Side-chain changes in a minibinder designed against Nostoc DprA

The binder covered a surface of the DNA processing protein DprA made up of an exposed β-strand edge, the helix beside it and a neighboring hydrophobic patch. The starting design was a minibinder of 68 residues. All structures were computed, and every effect on binding reported here came from calculation rather than experiment.

Target sequence: MPTHRRSHIITDLQLELAFSRAEQVLEEHDKAGIKVIGIDDPEFPPQLRTIANPPSVLYVKADINCLKPERSVAVIGTRQPTDYGKRTADRIDQRFAEQGLIVVSGLAQGCDTVGHQGCLEGKGRTVAVLAHRLDRIYPAENRELAQRIVEQSGYLVSEYSIVNNKLFKNQ

Starting binder sequence: QARELINRLARKYPNRVSLDENLPFGDVSVRIPDEPEDEEVDEEELEEMIEELEEAVMAVFEERRRRQ

Structure prediction before any mutation:
């Protein structure tokens, strides 16, 4: 059946190449224990779909069922908190954990670290949004904290692939 | 209801914490300011602020649940 146009044949070859690269990305992430969540997957956070430039793909390091819809609160603060900032972050996130809220922060030094720790102490789940690929943790001081987050039913999430290319990032 | 609590929080604790309902990550956002705070904070005052913040956050979720 001639779909009209030889461009259809060229498109099929291009689709095969794209599919092959996507399979490589999925395989590499599977080997690394990293889930790949596309924007159209049910697991993709609905709130994130509605921002101005939503990511096409999220990379997640987690145990099972980490992305089901739950109430979450992002806690944002400085990397060099005062004593007030540390106590506030610690207690706020512990309280949010006790209320069953997921605490979202960036795993940076300072308020992020204290807040993640407070949430874990409150027996809560916390999510680290990372600005880097998931096969490494920065700052290095937070490698153990990142492990505790995952072990306590939280997760690490990033827009960055471990394969160097942003295959599905919305430009 | 939740907006009223958010506004009261902002008036009572203008340089200690702020709450924002519009975020790319998380359903709500709590910001602890970048600038230095007052030197001393009474533990009871800190606890009161945290309770009021918690109340405001929970009110946002309750309003969203009713709308959804």
């Amino acid at each position: 059946m001639p779909t009209h146009r030889r461009s259809h044949i060229i498109t099929d070859l291009q689709l095969e190449l794209a599919f092959s690269r996507a399979e490589q990305v999925l395989e590499e992430h599977d080997k690394a224990g990293i889930k790949v969540i596309g924007i159209d997957d049910p697991e993709f956070p609905p709130q994130l779909r509605t921002i101005a430039n939503p990511p096409s793909v999220l990379y997640v390091k987690a145990d099972i069922n980490c992305l089901k819809p739950e109430r979450s609160v992002a806690v944002i603060g400085t990397r060099q908190p005062t004593d007030y900032g540390k106590r506030t972050a610690d207690r706020i996130d512990q309280r949010f954990a006790e209320q069953g809220l997921i605490v979202v922060s960036g795993l940076a030094q300072g308020c992020d670290t204290v807040g993640h720790q407070g949430c874990l102490e409150g027996k809560g789940r916390t999510v680290a949004v990372l600005a880097h690929r998931l096969d490494r943790i920065y700052p290095a001081e937070n490698r153990e904290l990142a492990q505790r987050i995952v072990e306590q039913s939280g997760y690490l999430v990033s827009e960055y692939s471990i394969v160097n290319n942003k295959l599905f990032k919305n430009q | 209801q939740a907006r009223e609590l958010i506004n009261r929080l902002a008036r009572k604790y203008p340089n200690r914490v702020s709450l924002d309902e519009n975020l790319p990550f998380g359903d709500v956002s709590v910001r602890i300011p970048d600038e230095p705070e007052d030197e001393e904070v009474d533990e009871e005052e800190l606890e009161e602020m945290i309770e009021e913040l918690e109340e405001a956050v929970m009110a946002v979720f309750e309003e969203r649940r009713r709308r959804q």

In the starting model, binder residues 27 to 32 paired through their backbone with the target strand from Ser72 to Ile76. Binder Phe25 lay against target Leu48 and Val129, while the second binder helix met the target helix running from Tyr84 to Gln99. Each variant was built on the best design so far and compared with it.

Ile32Lys was evaluated for its effect on binding, and the prediction was unfavorable. This binder strand position kept its backbone pairing with target Ile76 and its contact with Ala89, but no longer packed against Thr88 or Cys111. A charged side chain probably suited this largely nonpolar pocket poorly.

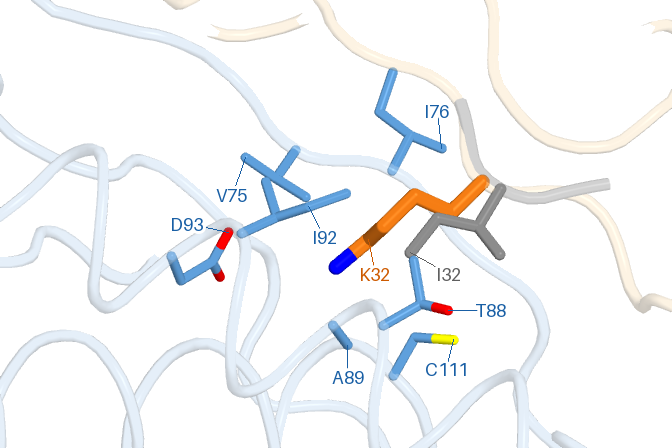
Ile32Lys near target Ile76, Thr88, Ala89 and Cys111, with the old side chain in gray, the new one in orange and target residues in blue. Only one of the repeated predictions is pictured each time, with dashes for its possible hydrogen bonds; the discussion ignores those that don't recur across predictions.

The predicted effect of Arg65Gln was that binding became neither stronger nor weaker. Neither residue, near the end of the binder's second helix, made a lasting contact with the target, which may explain the indifference. Arg65 was retained.

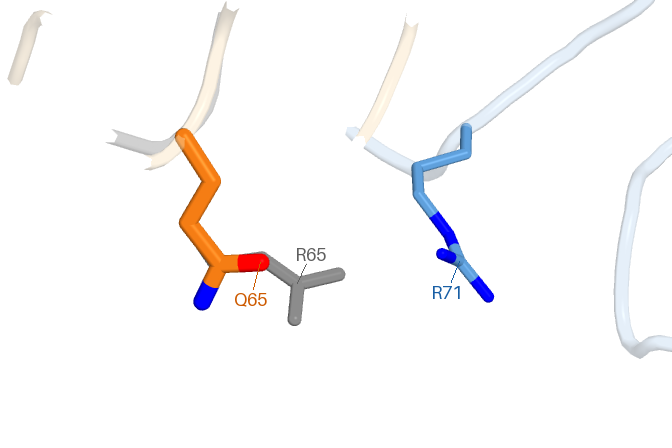
Arg65Gln near target Arg71.

Predicted binding dropped with Arg16Phe/Pro24Tyr/Glu47Asp. In the binder loops, Phe16 lay on target Tyr84 as the arginine had, and Tyr24 replaced a glancing contact with packing on Leu48, Ile51 and Pro55 and a hydrogen bond to Glu159. On the binder helix, Asp47 paired with target Arg91 instead of Arg95. The added contacts did not explain the decline, and no single change could be blamed.

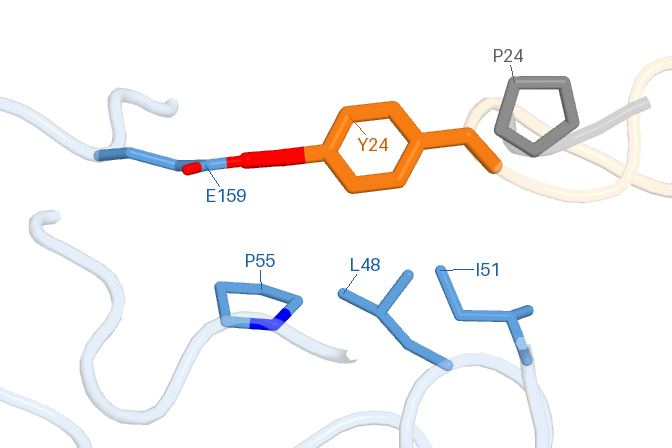
Pro24Tyr with target Leu48, Ile51, Pro55 and Glu159.

Following Met49Lys/Met58Gln, the complex was predicted to be far less stable, and the binder could not be placed reliably. Of these helix residues, Met49 had only grazed target Tyr84 and Thr88, while Met58 had rested on Gln99. Making both polar may have disturbed the binder's own packing as well as the interface.

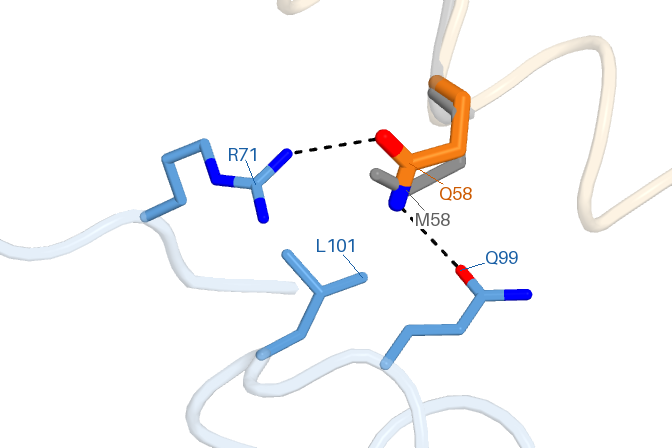
Met58Gln near target Arg71, Gln99 and Leu101.

Glu43Ala/Glu47Met was assessed, and the modelled binder performed like the best design so far. Binder Glu43 had formed salt bridges with target Arg87 and Arg91, and Glu47 with Arg95, whereas their replacements made only marginal contact. These bridges appeared to add little, perhaps because water competes for exposed charges. The variant was not adopted.

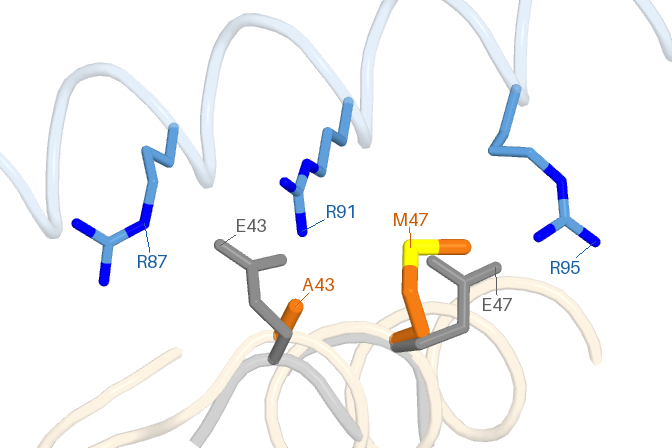
Glu43Ala/Glu47Met beside target Arg87, Arg91 and Arg95.

Pro24Gly/Gly26Ala strengthened the predicted interaction with the target. In the loop leading into the binder strand, position 24 remained peripheral, but Ala26 packed against target Ser72, Val73, Ala74 and Val104, where glycine had made little contact. Binder Phe25 also gained packing on Pro45 and Val104 and a backbone hydrogen bond to Gln47. The new methyl group may have filled a gap while Gly24 let the loop settle, although their contributions were not separated. Both changes were carried forward.

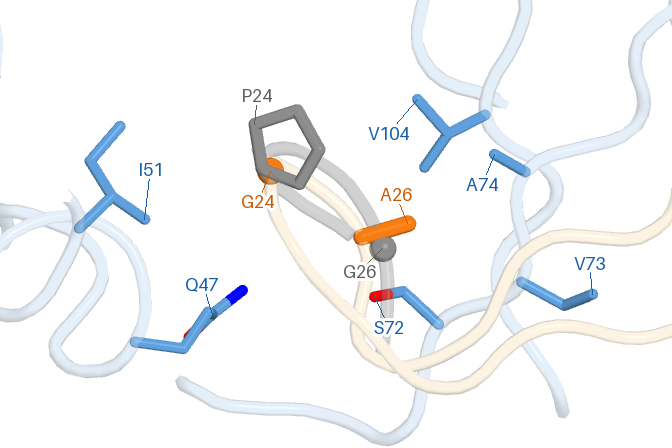
Pro24Gly/Gly26Ala with target Gln47, Ile51, Ser72, Val73, Ala74 and Val104.

When Glu35Trp was evaluated, the computed effect on binding was neutral. Both side chains lay against target Tyr84 from the loop after the binder strand. The large aromatic ring found no further partner, and Glu35 stayed.

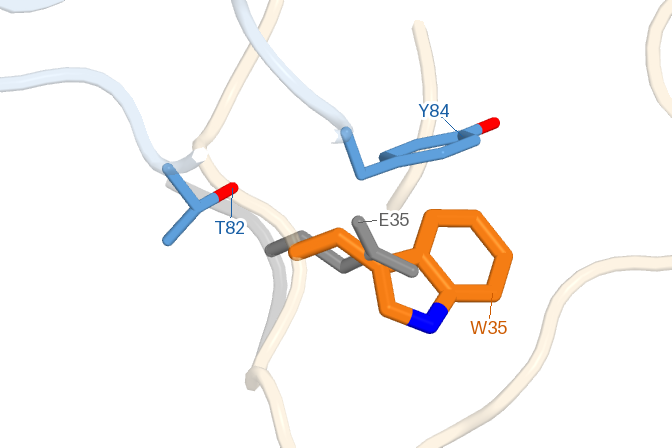
Glu35Trp beside target Thr82 and Tyr84.

Val41Ile/Leu53Phe/Glu54Asp was predicted to weaken binding. Binder Ile41 added target Arg87 to its loop's contact with Tyr84, and Asp54 kept the bonds to Arg95 and Gln99. Binder Leu53, however, had packed on Ile92 and Phe96, whereas Phe53 only brushed Ile92. The ring may have fitted poorly between the helices, though salt bridges from binder Glu43 and Glu47 were also lost.

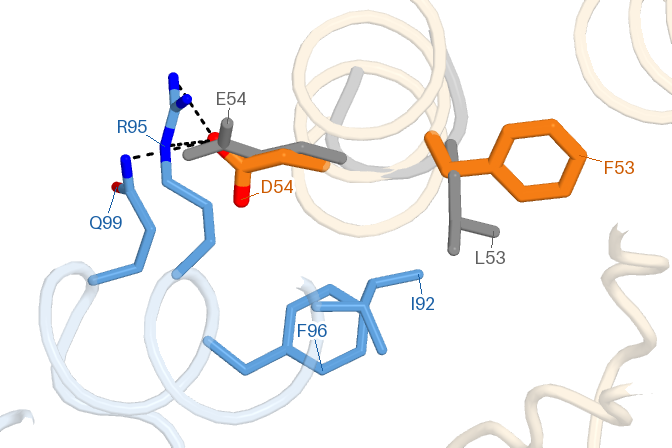
Leu53Phe/Glu54Asp with target Ile92, Arg95, Phe96 and Gln99.

With Leu23Pro/Glu47Asp/Phe61Val, predicted binding stayed level. Binder position 23 gave up a faint contact with target Ile51, and Asp47 kept a salt bridge to Arg91 but not to Arg95. On the binder helix, Val61 still packed against target Arg71 and Leu101, suggesting that an aromatic ring was unnecessary there. None of these changes was kept.

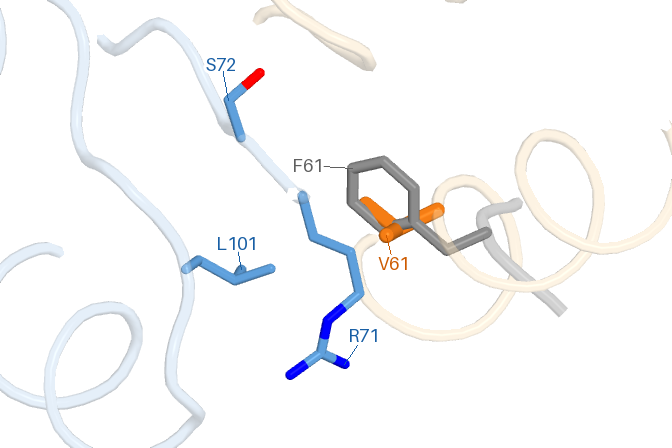
Leu23Pro/Glu47Asp/Phe61Val at position 61, with target Arg71, Ser72 and Leu101.

Following Ile50Val, the modelled complex was about equally stable. Binder Ile50 had lain across Arg91, Ile92 and Arg95 on the target helix, and the shorter valine reached only Arg95. The lost packing seemed to matter little, but Ile50 was retained.

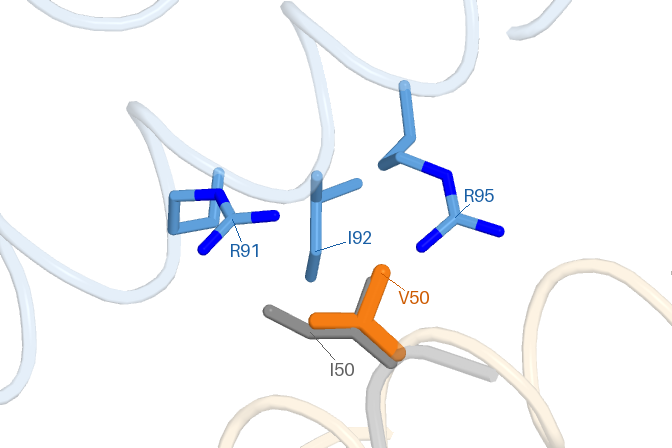
Ile50Val facing target Arg91, Ile92 and Arg95.

Val30Ser was assessed, and the binder was predicted to fall far short of the best design so far, with no dependable placement on the target. In the middle of the binder strand, Val30 had paired with the backbone of target Ala74 and Ile76 and packed on Phe96. Serine is smaller, polar and less inclined to form a strand, so it probably undermined both the packing and the pairing.

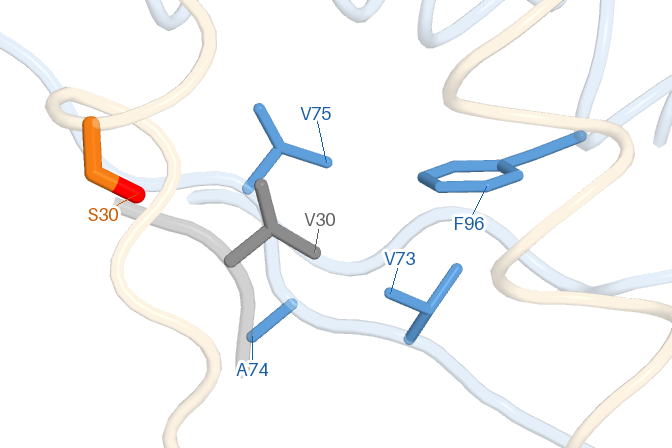
Val30Ser, laid onto the earlier design's pose, near target Val73, Ala74, Val75 and Phe96.

Val28Asp/Ile32Met greatly weakened the predicted interaction and left the binding mode uncertain. Binder Val28 had paired with target Ser72 and Ala74 and packed on Val73, while Ile32 had paired with Ile76 and packed on Thr88 and Ala89. Burying a carboxylate beside Val73 was a plausible cause, but the loss of a strand-favoring isoleucine could also have contributed.

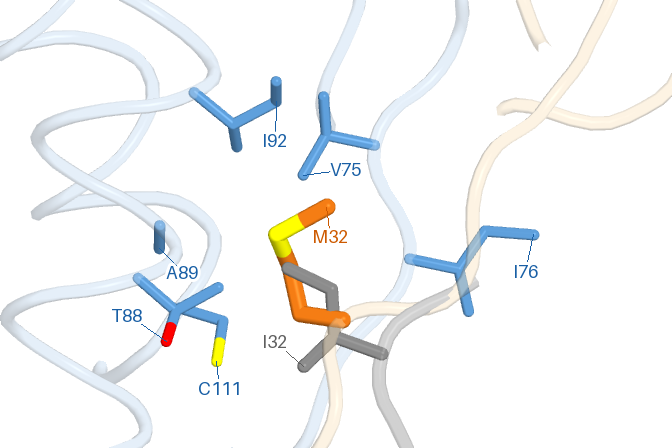
Ile32Met near target Val75, Ile76, Thr88, Ala89, Ile92 and Cys111.

Phe25Val/Ala26Tyr/Leu46Glu was evaluated, and the prediction for binding was strongly unfavorable. Binder Phe25 had spread across a target patch that included Leu48, Val104, Val127, Val129 and Val157, of which Val25 reached only Leu48. Tyr26 lost the packing on target Ser72 and Val73. On the binder helix, Glu46 bonded to target Arg87 and Thr88, while neighboring Glu43 lost its salt bridges. The new polar contacts apparently could not offset the lost packing.

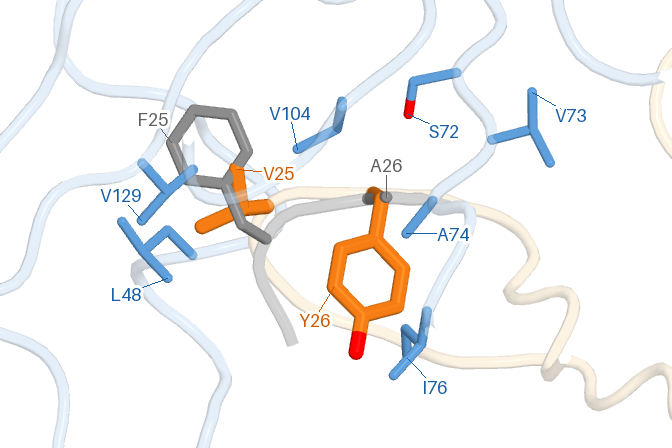
Phe25Val/Ala26Tyr with target Leu48, Ser72, Val73, Ala74, Val104 and Val129.

Val28Ala/Val41Leu/Phe61Ile was predicted to strengthen binding. Binder Ala28 kept its backbone pairing with target Ala74 but lost that with Ser72, along with the packing on Val73. Leu41 traded packing on target Tyr84 for a backbone hydrogen bond to it, and Ile61 preserved the contacts with Arg71 and Leu101. Binder Glu40 newly engaged Tyr84 and Arg87. With contacts both gained and lost, the source of the benefit was unclear. All three changes were carried forward.

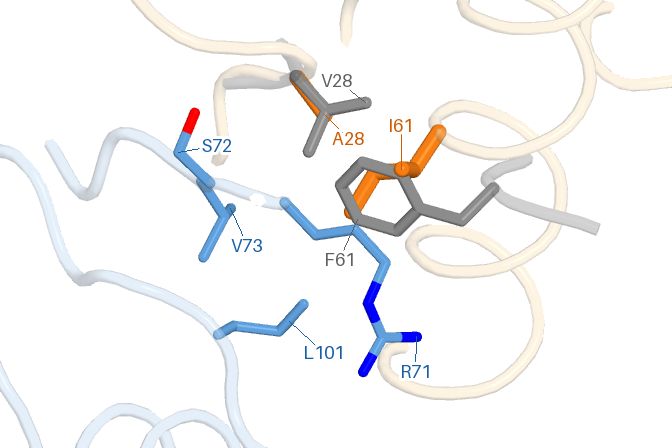
Val28Ala/Phe61Ile with target Arg71, Ser72, Val73 and Leu101.

Binding was computed to drop with Gly24Asp/Phe25Met/Glu54Asp. Binder Asp24 stayed at the margin, and Asp54 lost the salt bridge to target Arg95 while still bonding to Gln99. Met25 touched Leu48 but no longer Val104, Val127, Tyr155 or Val157. As with valine, this suggested that the patch needed a broad ring, although position 25 was never changed alone.

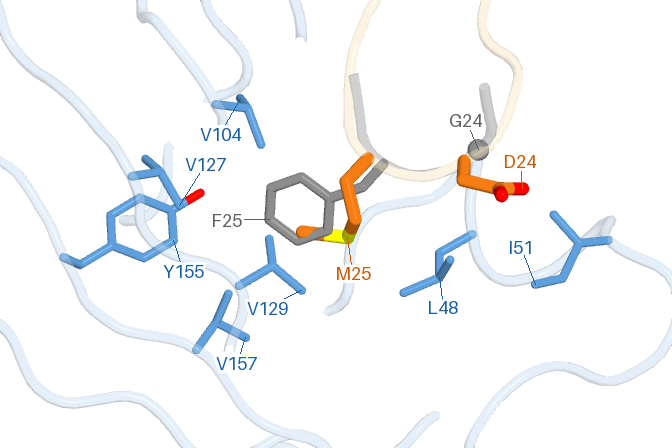
Gly24Asp/Phe25Met with target Leu48, Ile51, Val104, Val127, Tyr155 and Val157.

Following Ile32Thr/Ile50Phe/Arg64Pro, the predicted complex was much less stable, and the binder shifted on the target. Binder Thr32 added a hydrogen bond to the backbone of target Ile76 but stopped packing on Ala89. Phe50 kept the same partners as isoleucine, and Pro64 lost a faint contact with target Gln47. A polar group in the strand pocket, extra bulk between the helices and a helix-breaking proline were all possible causes.

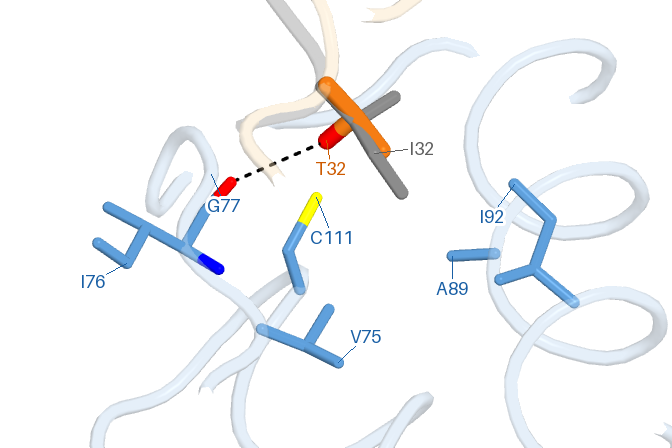
Ile32Thr near target Val75, Ile76, Gly77, Ala89 and Ile92.

Glu35Pro was assessed, and the modelled binder outperformed the best design so far. Binder Glu35 had by then no persistent target contact, whereas Pro35 packed on target Tyr84, as Leu41 now did too. Some polar contacts from binder Glu40, Glu47 and Glu54 were lost. Since tryptophan had touched the same tyrosine without benefit in an earlier design, proline may have helped by stiffening the loop. The change was kept.

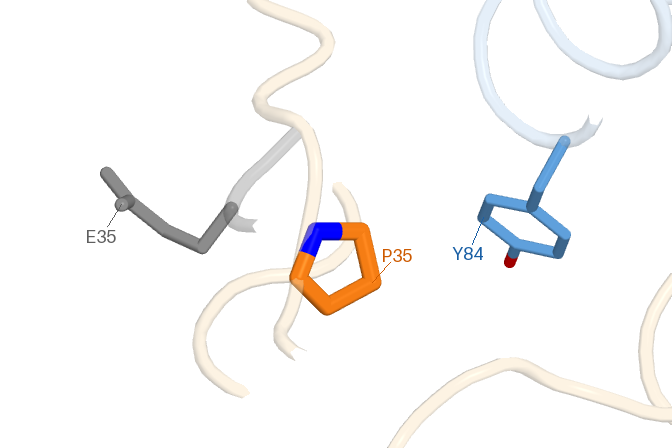
Glu35Pro beside target Tyr84.

The best design overall carried Pro24Gly/Gly26Ala/Val28Ala/Glu35Pro/Val41Leu/Phe61Ile. It was predicted to bind far better than the starting design, and its interface was modelled with confidence.

Final binder sequence: QARELINRLARKYPNRVSLDENLGFADASVRIPDPPEDEELDEEELEEMIEELEEAVMAVIEERRRRQ

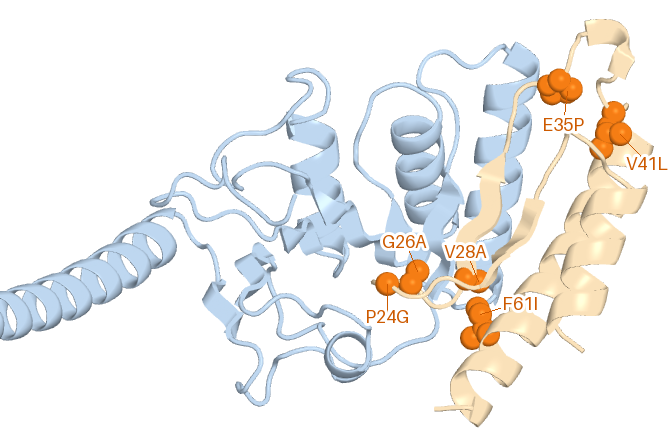
The final complex, with the target in pale blue, the binder in pale orange and side chains that differ from the start as orange spheres.

Overall, the predictions favored a binder strand paired with target Ser72 to Ile76 and carrying nonpolar side chains: alanine or valine at binder position 28, valine at 30 against target Phe96, and isoleucine at 32 near Ala89. Ahead of the strand, they favored Phe25 on the patch around target Leu48 and Val104, flanked by small residues, Gly24 and Ala26. After it, they favored Pro35, with Leu41, against target Tyr84. On the binder helix, the preferred design kept Leu53 on target Ile92 and Phe96, and a hydrophobic residue at 61, not necessarily aromatic, on Arg71 and Leu101. The salt bridges from binder positions 43 and 47 appeared dispensable, and position 50 tolerated valine.

The clearest thing to avoid, by these predictions, was a polar or charged side chain at binder position 30 or 32. Aspartate at 28, smaller or more flexible residues at 25, bulky rings at 24, 26, 50 or 53, polar replacements for Leu46, Met49 and Met58, and proline within the helix also appeared in poorer variants, though only alongside other changes.